The target is the bacterial large ribosomal subunit protein bL21.

Target sequence: MYAVIKTGGKQYRVQEGDILKIEELTAEVGSKVDFSEVLMLADGDKVTCGSPFLAKTSVQAEVVAHGRHKKIKIIKFRRRKHHMKQMGHRQNFTQIKITAINK

Starting nanobody, numbered sequentially along the chain: EVQLVESGGGLVQPGGSLRLSCTASGMIINIHSMGWYRQAPGNQRELAATIYGIGVLQYADSVKGRFTISRDKNTVYLQMNSLKPEDTAVYYCHLALRISPDYKEHYWGQGTQVTVSS

Predicted starting complex, target first:
């Protein structure tokens, strides 16, 4: 059985026990969170799709860690080499473990 | 300026229900989270429920299954069912705005009293 959830503008296919990185939450490590935006549920041969979300389905998770994605990009000036700190996108993430999928 | 306007508190018997609402007004951009914290007499302020974005929900263990948080644009709601005397507290609306990847601005309501007694 798996579900597809939407969070942080992204979709994730998840099963109980999965560990994944999502857009940052400020919940403490060990906290429990519920995902209410569930796009579909697949249970064996049964597939249920929401319009757009399944009203009675939720996916539960536990916060495992917080972190930052790797910084990318270096800015250089044409006429002389300038070592500048990257001012690219640093995005924080929250790592979660899926603990239950509730029909 | 950002302002939070709370409503819906009151006195209710055990087993009763109340619905809190809180509307954020002013320059509201990039909401990270909205939620409710509560403070009972003699206790520290604690989380009751928070919604991150529009669909990631966090509840205190003591209210899970009885309280339902939801959000519509700049308004957050807390439906409180099966209320117990232990739920008696001042309930504060909380708003976090993401200003940058490393900085969130936090705002608090003035609080609304919820009293559950027979």
């Amino acid at each position: 059985m798996y579900a597809v959830i939407k969070t942080g503008g992204k979709q994730y296919r998840v099963q109980e026990g999965d560990i994944l990185k999502i857009e940052e939450l400020t919940a403490e490590v060990g906290s429990k969170v519920d995902f209410s935006e569930v796009l579909m549920l697949a249970d064996g041969d049964k597939v249920t799709c929401g319009s757009p979300f399944l009203a009675k389905t939720s996916v539960q998770a536990e916060v495992v860690a917080h972190g930052r994605h790797k910084k990318i990009k270096i800015i250089k000036f044409r006429r002389r080499k300038h070592h500048m700190k990257q001012m690219g996108h640093r995005q924080n993430f929250t790592q979660i473990k899926i603990t239950a999928i509730n029909k | 300026e950002v302002q939070l306007v709370e409503s819906g508190g009151g006195l209710v018997q055990p087993g009763g229900s109340l619905r809190l609402s809180c509307t954020a007004s002013g320059m509201i951009i990039n909401i990270h989270s909205m939620g409710w914290y509560r403070q009972a007499p003699g206790n520290q302020r604690e989380l009751a429920a928070t919604i991150y974005g529009i669909g990631v929900l966090q509840y205190a263990d003591s209210v899970k299954g009885r309280f339902t948080i939801s959000r519509d644009k700049n308004t957050v709601y807390l439906q409180m069912n099966s209320l117990k005397p232990e739920d008696t507290a001042v309930y504060y609306c909380h708003l976090a705005l993401r200003i940058s990847p490393d900085y969130k601005e936090h705002y608090w309501g003035q609080g609304t009293q919820v009293t559950v007694s027979s």

Every structure and binding outcome here is computed, and none is measured.

## Candidate 1

Does Leu57 to Ala make the nanobody bind more tightly or more loosely? Far more loosely, by prediction. Leu57, in CDR2, hydrogen-bonds backbone to backbone with the target's Asp34. Alanine could make that bond too, yet the complex cannot be modelled reliably, so the leucine side chain may help position this stretch.

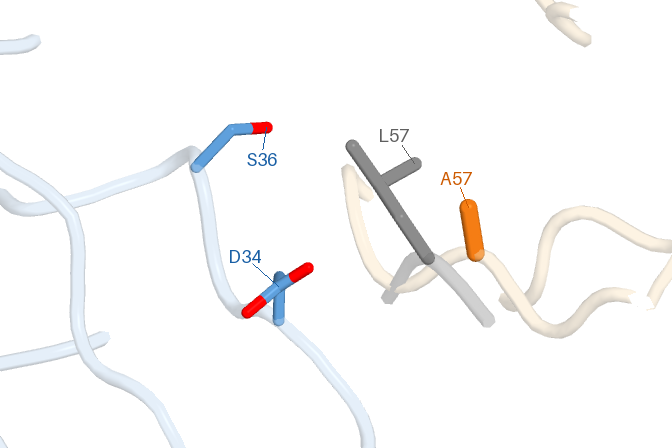
Leu57 to Ala beside target Asp34 and Ser36, with the old side chain gray, the new one orange and target residues blue. These views use one predicted model apiece and draw its polar contacts as dashes; the text goes by what most predictions agree on, which may be fewer bonds.

## Candidate 2

Is Tyr59 to Asp enhancing, neutral or detrimental? Detrimental to predicted affinity. This CDR2 tyrosine only grazes the target's Asp34, and the variant has no dependable placement. An aspartate there may be repelled by the neighbouring acid.

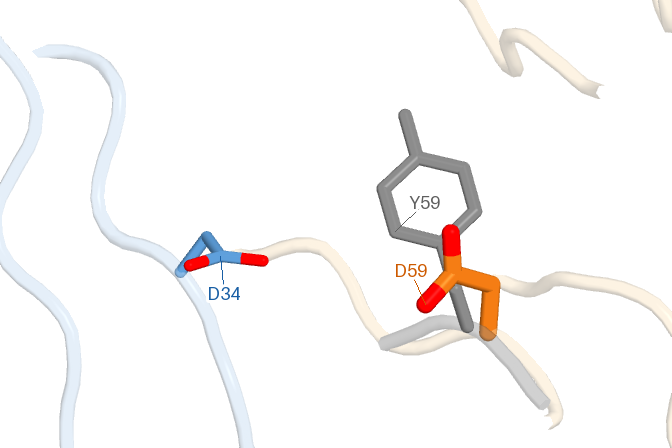
Tyr59 to Asp near target Asp34.

## Candidate 3

Do Tyr52 to Gly and Tyr59 to Pro hurt binding? Yes, predicted binding suffers greatly, and the docking becomes uncertain. CDR2's Tyr52 rests against the target's Leu25, Thr26 and Ala27, hydrogen-bonding to Thr26 and the Ala27 backbone. Glycine removes that side chain, while proline could distort the backbone at 59. Either might be responsible.

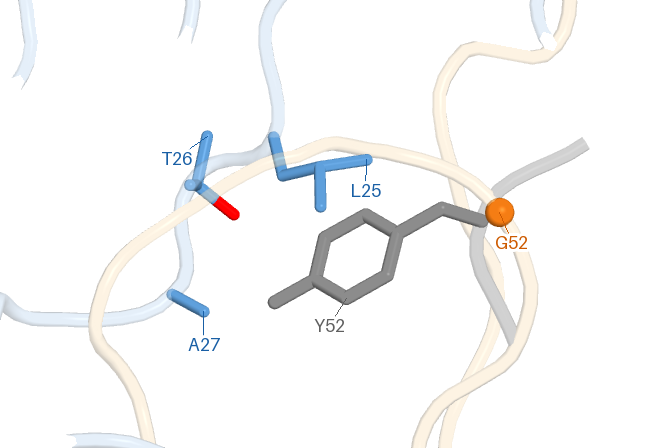
Tyr52 to Gly, overlaid on the working design's pose, with target Leu25, Thr26 and Ala27.

## Candidate 4

Is binding tighter or looser with Tyr52 to Leu and Leu57 to Val? Much looser, the prediction says, with no clear arrangement of the chains. Both substitutions are hydrophobic, but leucine lacks the hydroxyl that Tyr52 offers the target's Thr26 loop, and valine shortens the side chain beside target Asp34. Their effects cannot be separated.

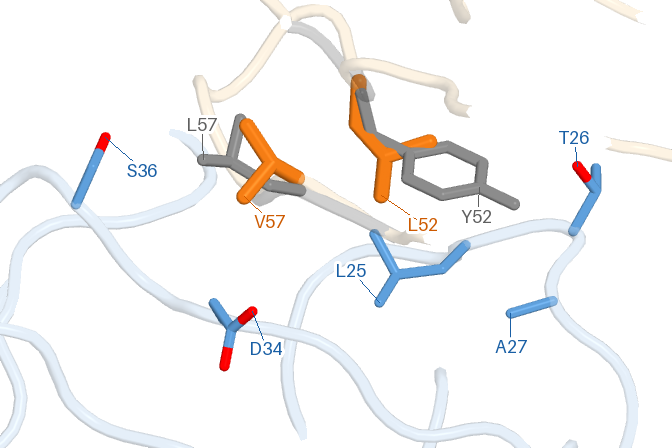
Tyr52 to Leu and Leu57 to Val, overlaid on the working design's pose, with target Leu25 to Ala27, Asp34 and Ser36.

## Candidate 5

How would you classify Gln58 to Glu with Lys104 to Arg? As strongly detrimental in the model, which cannot place the variant firmly. CDR2's Gln58 lies against target Ala27 and Val33 and hydrogen-bonds to Ser31, while CDR3's Lys104 forms a salt bridge with target Glu24 and touches Thr26. Arginine preserves the charge, so a new acid against nonpolar residues is the likelier problem.

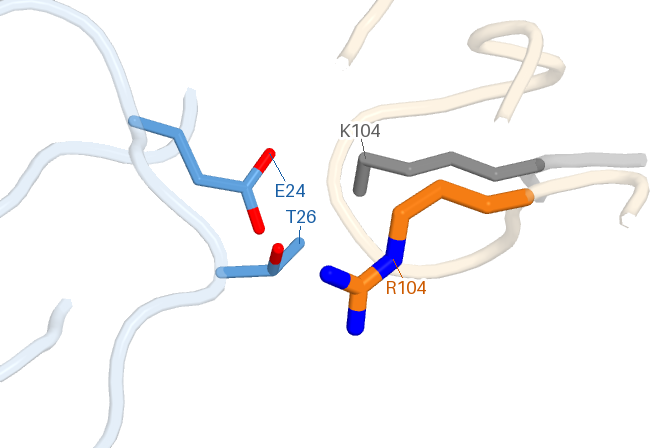
Lys104 to Arg, overlaid on the working design's pose, with target Glu24 and Thr26.

## Candidate 6

Is there a cost to Ile54 to Tyr with Gly55 to Thr? Yes, predicted binding weakens and the binding position becomes unclear. In CDR2, Ile54 leans on target Glu37, and the Gly55 backbone hydrogen-bonds with target Ser36. Added bulk at either position may obstruct that close approach.

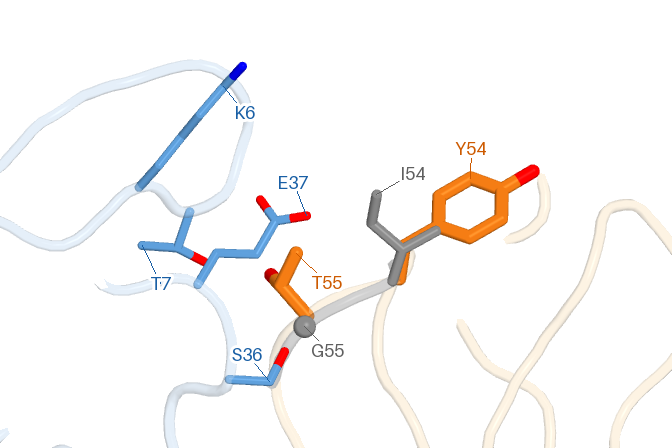
Ile54 to Tyr and Gly55 to Thr near target Lys6, Thr7, Ser36 and Glu37.

## Candidate 7

Does Ile54 to Tyr with Gly55 to Val tighten or loosen binding? It is predicted to loosen it greatly, again without a trustworthy complex. Only position 55 differs from the previous candidate. Valine and threonine are similar in shape, so threonine's hydroxyl may be less disruptive beside the target's polar Ser36.

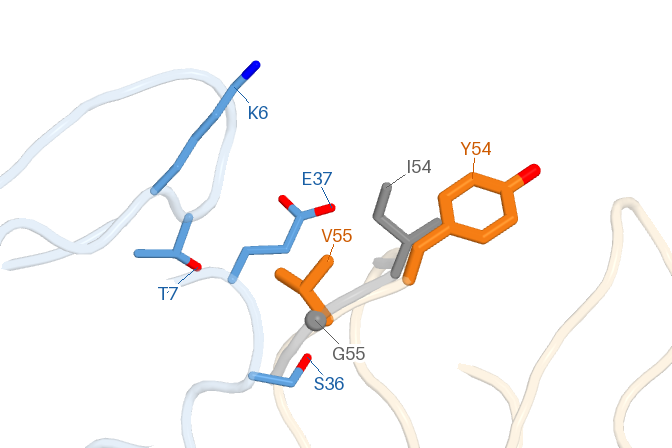
Ile54 to Tyr and Gly55 to Val near target Lys6, Thr7, Ser36 and Glu37.

## Candidate 8

Are Val56 to Met and Arg98 to Leu enhancing, neutral or detrimental together? Severely detrimental, as computed, leaving the interface undefined. CDR2's Val56 nestles among the target's hydrophobic Leu25, Val33 and Phe35, where methionine may be too long. CDR3's Arg98 has no consistent target contact, but losing its charge could also matter.

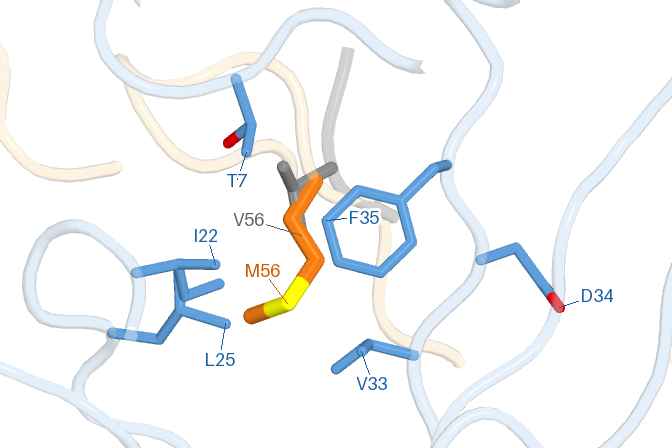
Val56 to Met, overlaid on the working design's pose, with target residues including Leu25, Val33 and Phe35.

## Candidate 9

Would Tyr52 to Leu with Gly55 to Trp harm binding? Yes, badly, according to the prediction, and no convincing complex emerges. The nanobody loses the hydroxyl facing target Thr26 and gains a large ring where its backbone meets target Ser36. Either change could upset CDR2.

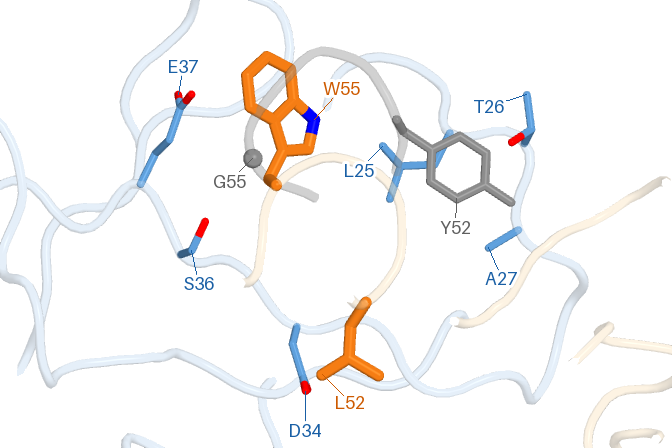
Tyr52 to Leu and Gly55 to Trp near target Leu25 to Ala27, Asp34, Ser36 and Glu37.

## Candidate 10

Tighter or looser with Leu57 to Arg? Far looser in the model, with uncertain docking. Arginine might seem a good partner for target Asp34, but the existing bond joins the backbones. Since alanine also fares poorly, leucine's size and hydrophobicity probably both count.

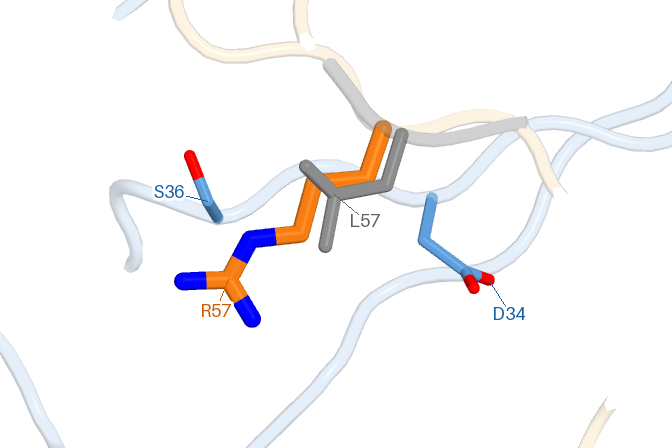
Leu57 to Arg beside target Asp34 and Ser36.

## Candidate 11

What kind of effect does His32 to Tyr have? An enhancing one, by prediction, so this becomes the working design. In CDR1, His32 simply rests on target Thr26. Tyrosine keeps that contact and hydrogen-bonds to the target backbone at Glu24 and Thr26, presumably thanks to its longer reach.

CDR2 adjusts as well. Tyr52 trades its packing against target Thr26 and Ala27 for a hydrogen bond to the Thr26 backbone. Ile54 leaves target Glu37 to lie against Gly8 and bond, through its own backbone, to Thr7.

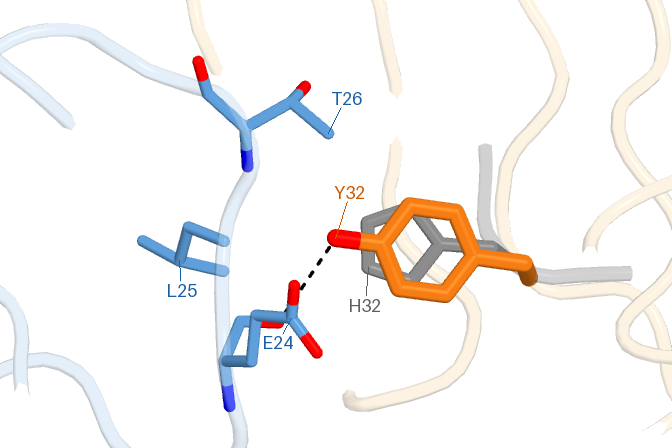
His32 to Tyr with target Glu24, Leu25 and Thr26.

## Candidate 12

Do Gly53 to Ser and Lys104 to Arg hurt binding? No, they are predicted to help, and both join Tyr32 in the working design. Lys104 by now only brushes target Glu24 and Thr26, whereas Arg104 forms a salt bridge with Glu24, as the nanobody's Arg98 gives one up. Ile54 gains contact with target Leu25, and Asp102 a hydrogen bond to target Asn92.

Position 53 stays clear of the target, though serine could steady CDR2, so the credit cannot be assigned. The result does cast further suspicion on Glu58 in candidate 5.

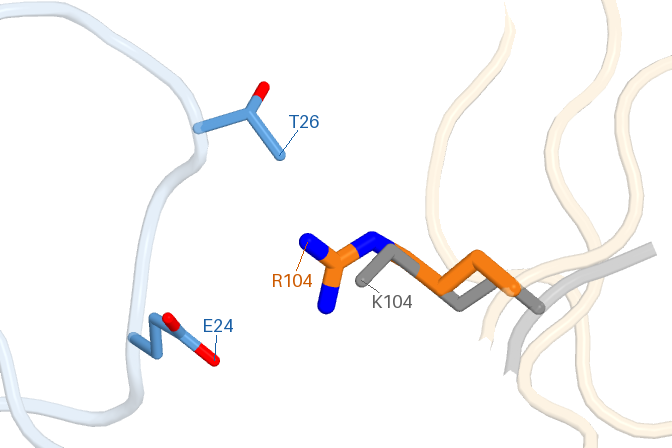
Lys104 to Arg with target Glu24 and Thr26.

## Candidate 13

Is binding tighter or looser after Arg98 to Lys and Asp102 to Gly? Neither: predicted binding is about the same, and the working design stands. Position 98 loses a marginal contact with target Glu24. Gly102 forfeits the salt bridge to target Arg68 and the hydrogen bond to Asn92, and the nanobody's Pro101 also lets go of Asn92. These CDR3 contacts appear dispensable, unless lysine compensates.

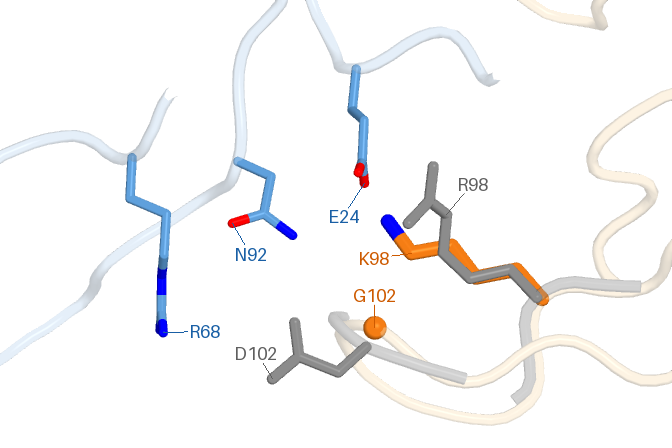
Arg98 to Lys and Asp102 to Gly with target Glu24, Arg68 and Asn92.

## Candidate 14

Is Arg98 to Asn enhancing, neutral or detrimental? Strongly detrimental to computed affinity, with no reliable docking. Arg98's faint contact with target Glu24 hardly explains this. Lysine is tolerated in one pair and leucine belongs to a poorly scoring one, so a long, positive side chain may support CDR3 or complement the acidic surface nearby.

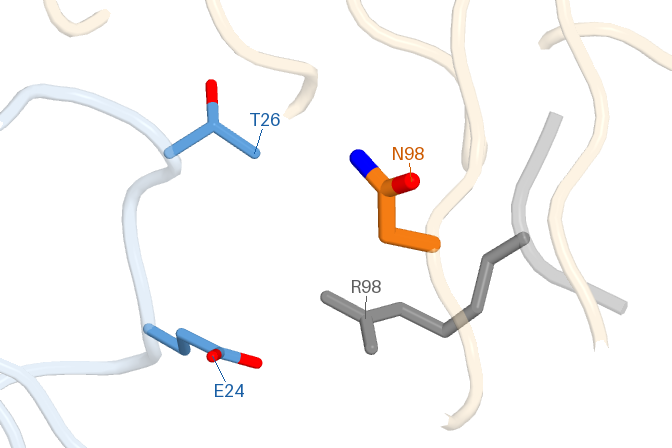
Arg98 to Asn, overlaid on the working design's pose, with target Glu24 and Thr26.

## Candidate 15

Does binding suffer with Tyr52 to Ser and Asp102 to Trp? Yes, the predicted loss is large and the complex unresolved. Serine has a hydroxyl but probably cannot reach target Thr26 and Ala27 or cover Leu25. Asp102's bonds to target Arg68 and Asn92 already look expendable, which points toward position 52, though tryptophan could also clash.

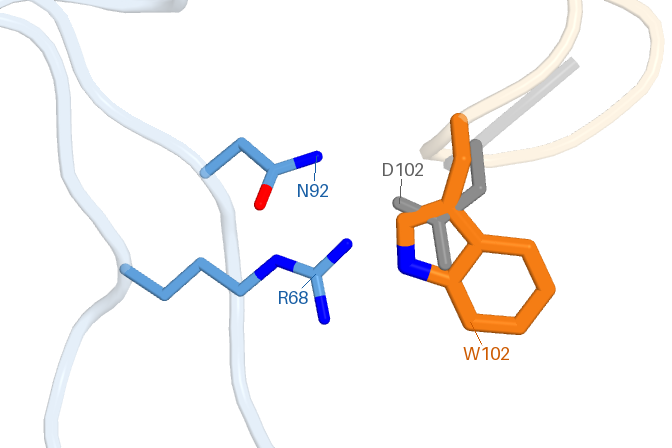
Asp102 to Trp, overlaid on the working design's pose, with target Arg68 and Asn92.

## Candidate 16

Do Ile29 to Asp and Glu105 to Arg give tighter or looser binding? Tighter, the prediction says, and both enter the working design. Neither position 29 in CDR1 nor 105 in CDR3 holds a lasting target contact before or after, so contacts do not explain the gain. Loop shape or overall charge might.

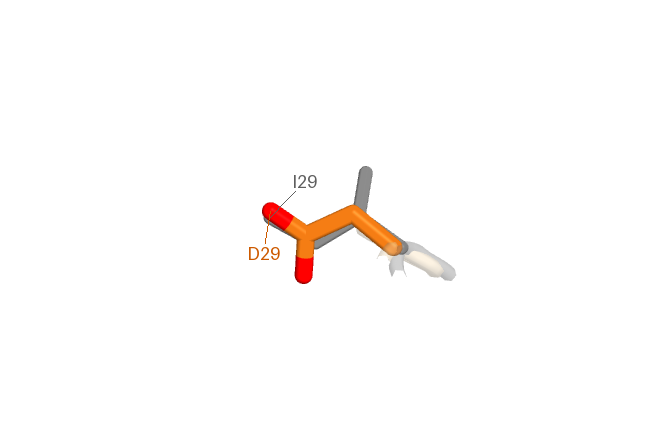
Ile29 to Asp, with no target residue close enough to draw.

## Candidate 17

Where do Gly55 to Tyr and Leu57 to Gln fall: enhancing, neutral or detrimental? They are predicted to be highly detrimental, with no credible placement, and are not kept. Gly55 and Leu57 bond to the target backbone at Ser36 and Asp34 respectively, and Leu57 now also rests on Ser36. A ring at 55 may crowd this pairing, while glutamine gives up leucine's hydrophobic character.

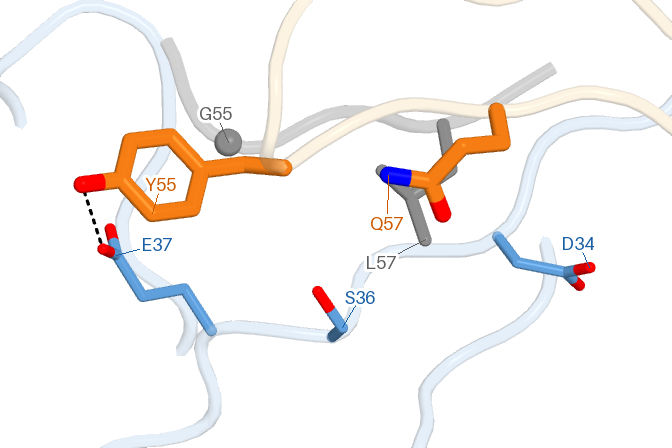
Gly55 to Tyr and Leu57 to Gln near target Asp34, Ser36 and Glu37.

## What the predictions favor

The best design is candidate 16, carrying Asp29, Tyr32, Ser53, Arg104 and Arg105. Its interface is modelled with confidence, and it is predicted to bind far better than the start.

Final sequence: EVQLVESGGGLVQPGGSLRLSCTASGMIDNIYSMGWYRQAPGNQRELAATIYSIGVLQYADSVKGRFTISRDKNTVYLQMNSLKPEDTAVYYCHLALRISPDYRRHYWGQGTQVTVSS

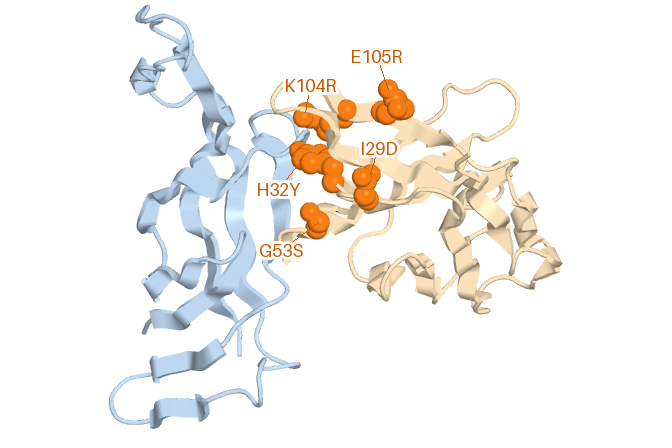
The final complex, with the target pale blue, the nanobody pale orange and side chains that differ from the start as orange spheres.

The predictions favor a CDR2 whose backbone pairs with the target's Asp34 to Ser36 stretch, with glycine at 55 and leucine at 57. Compact, hydrophobic Val56 fits against target Leu25, Val33 and Phe35, flanked by Ile54 and neutral Gln58. Tyrosines at 32 and 52 suit the target's Glu24 to Ala27 loop, combining packing with hydrogen bonds. Among single substitutions, the clearest evidence supports Tyr32, Leu57 and Arg98.

Positive side chains complement the target's acids, with Arg104 at Glu24 and framework Lys64 at Asp34, and position 98 appears to need arginine or lysine. The CDR3 contacts with target Arg68 and Asn92 seem optional. The predictions discourage replacing Leu57, putting an acid at 59 or asparagine at 98. On the weaker evidence of paired substitutions, they also discourage losing Tyr52, adding bulk at 54 to 56, and placing an acid at 58.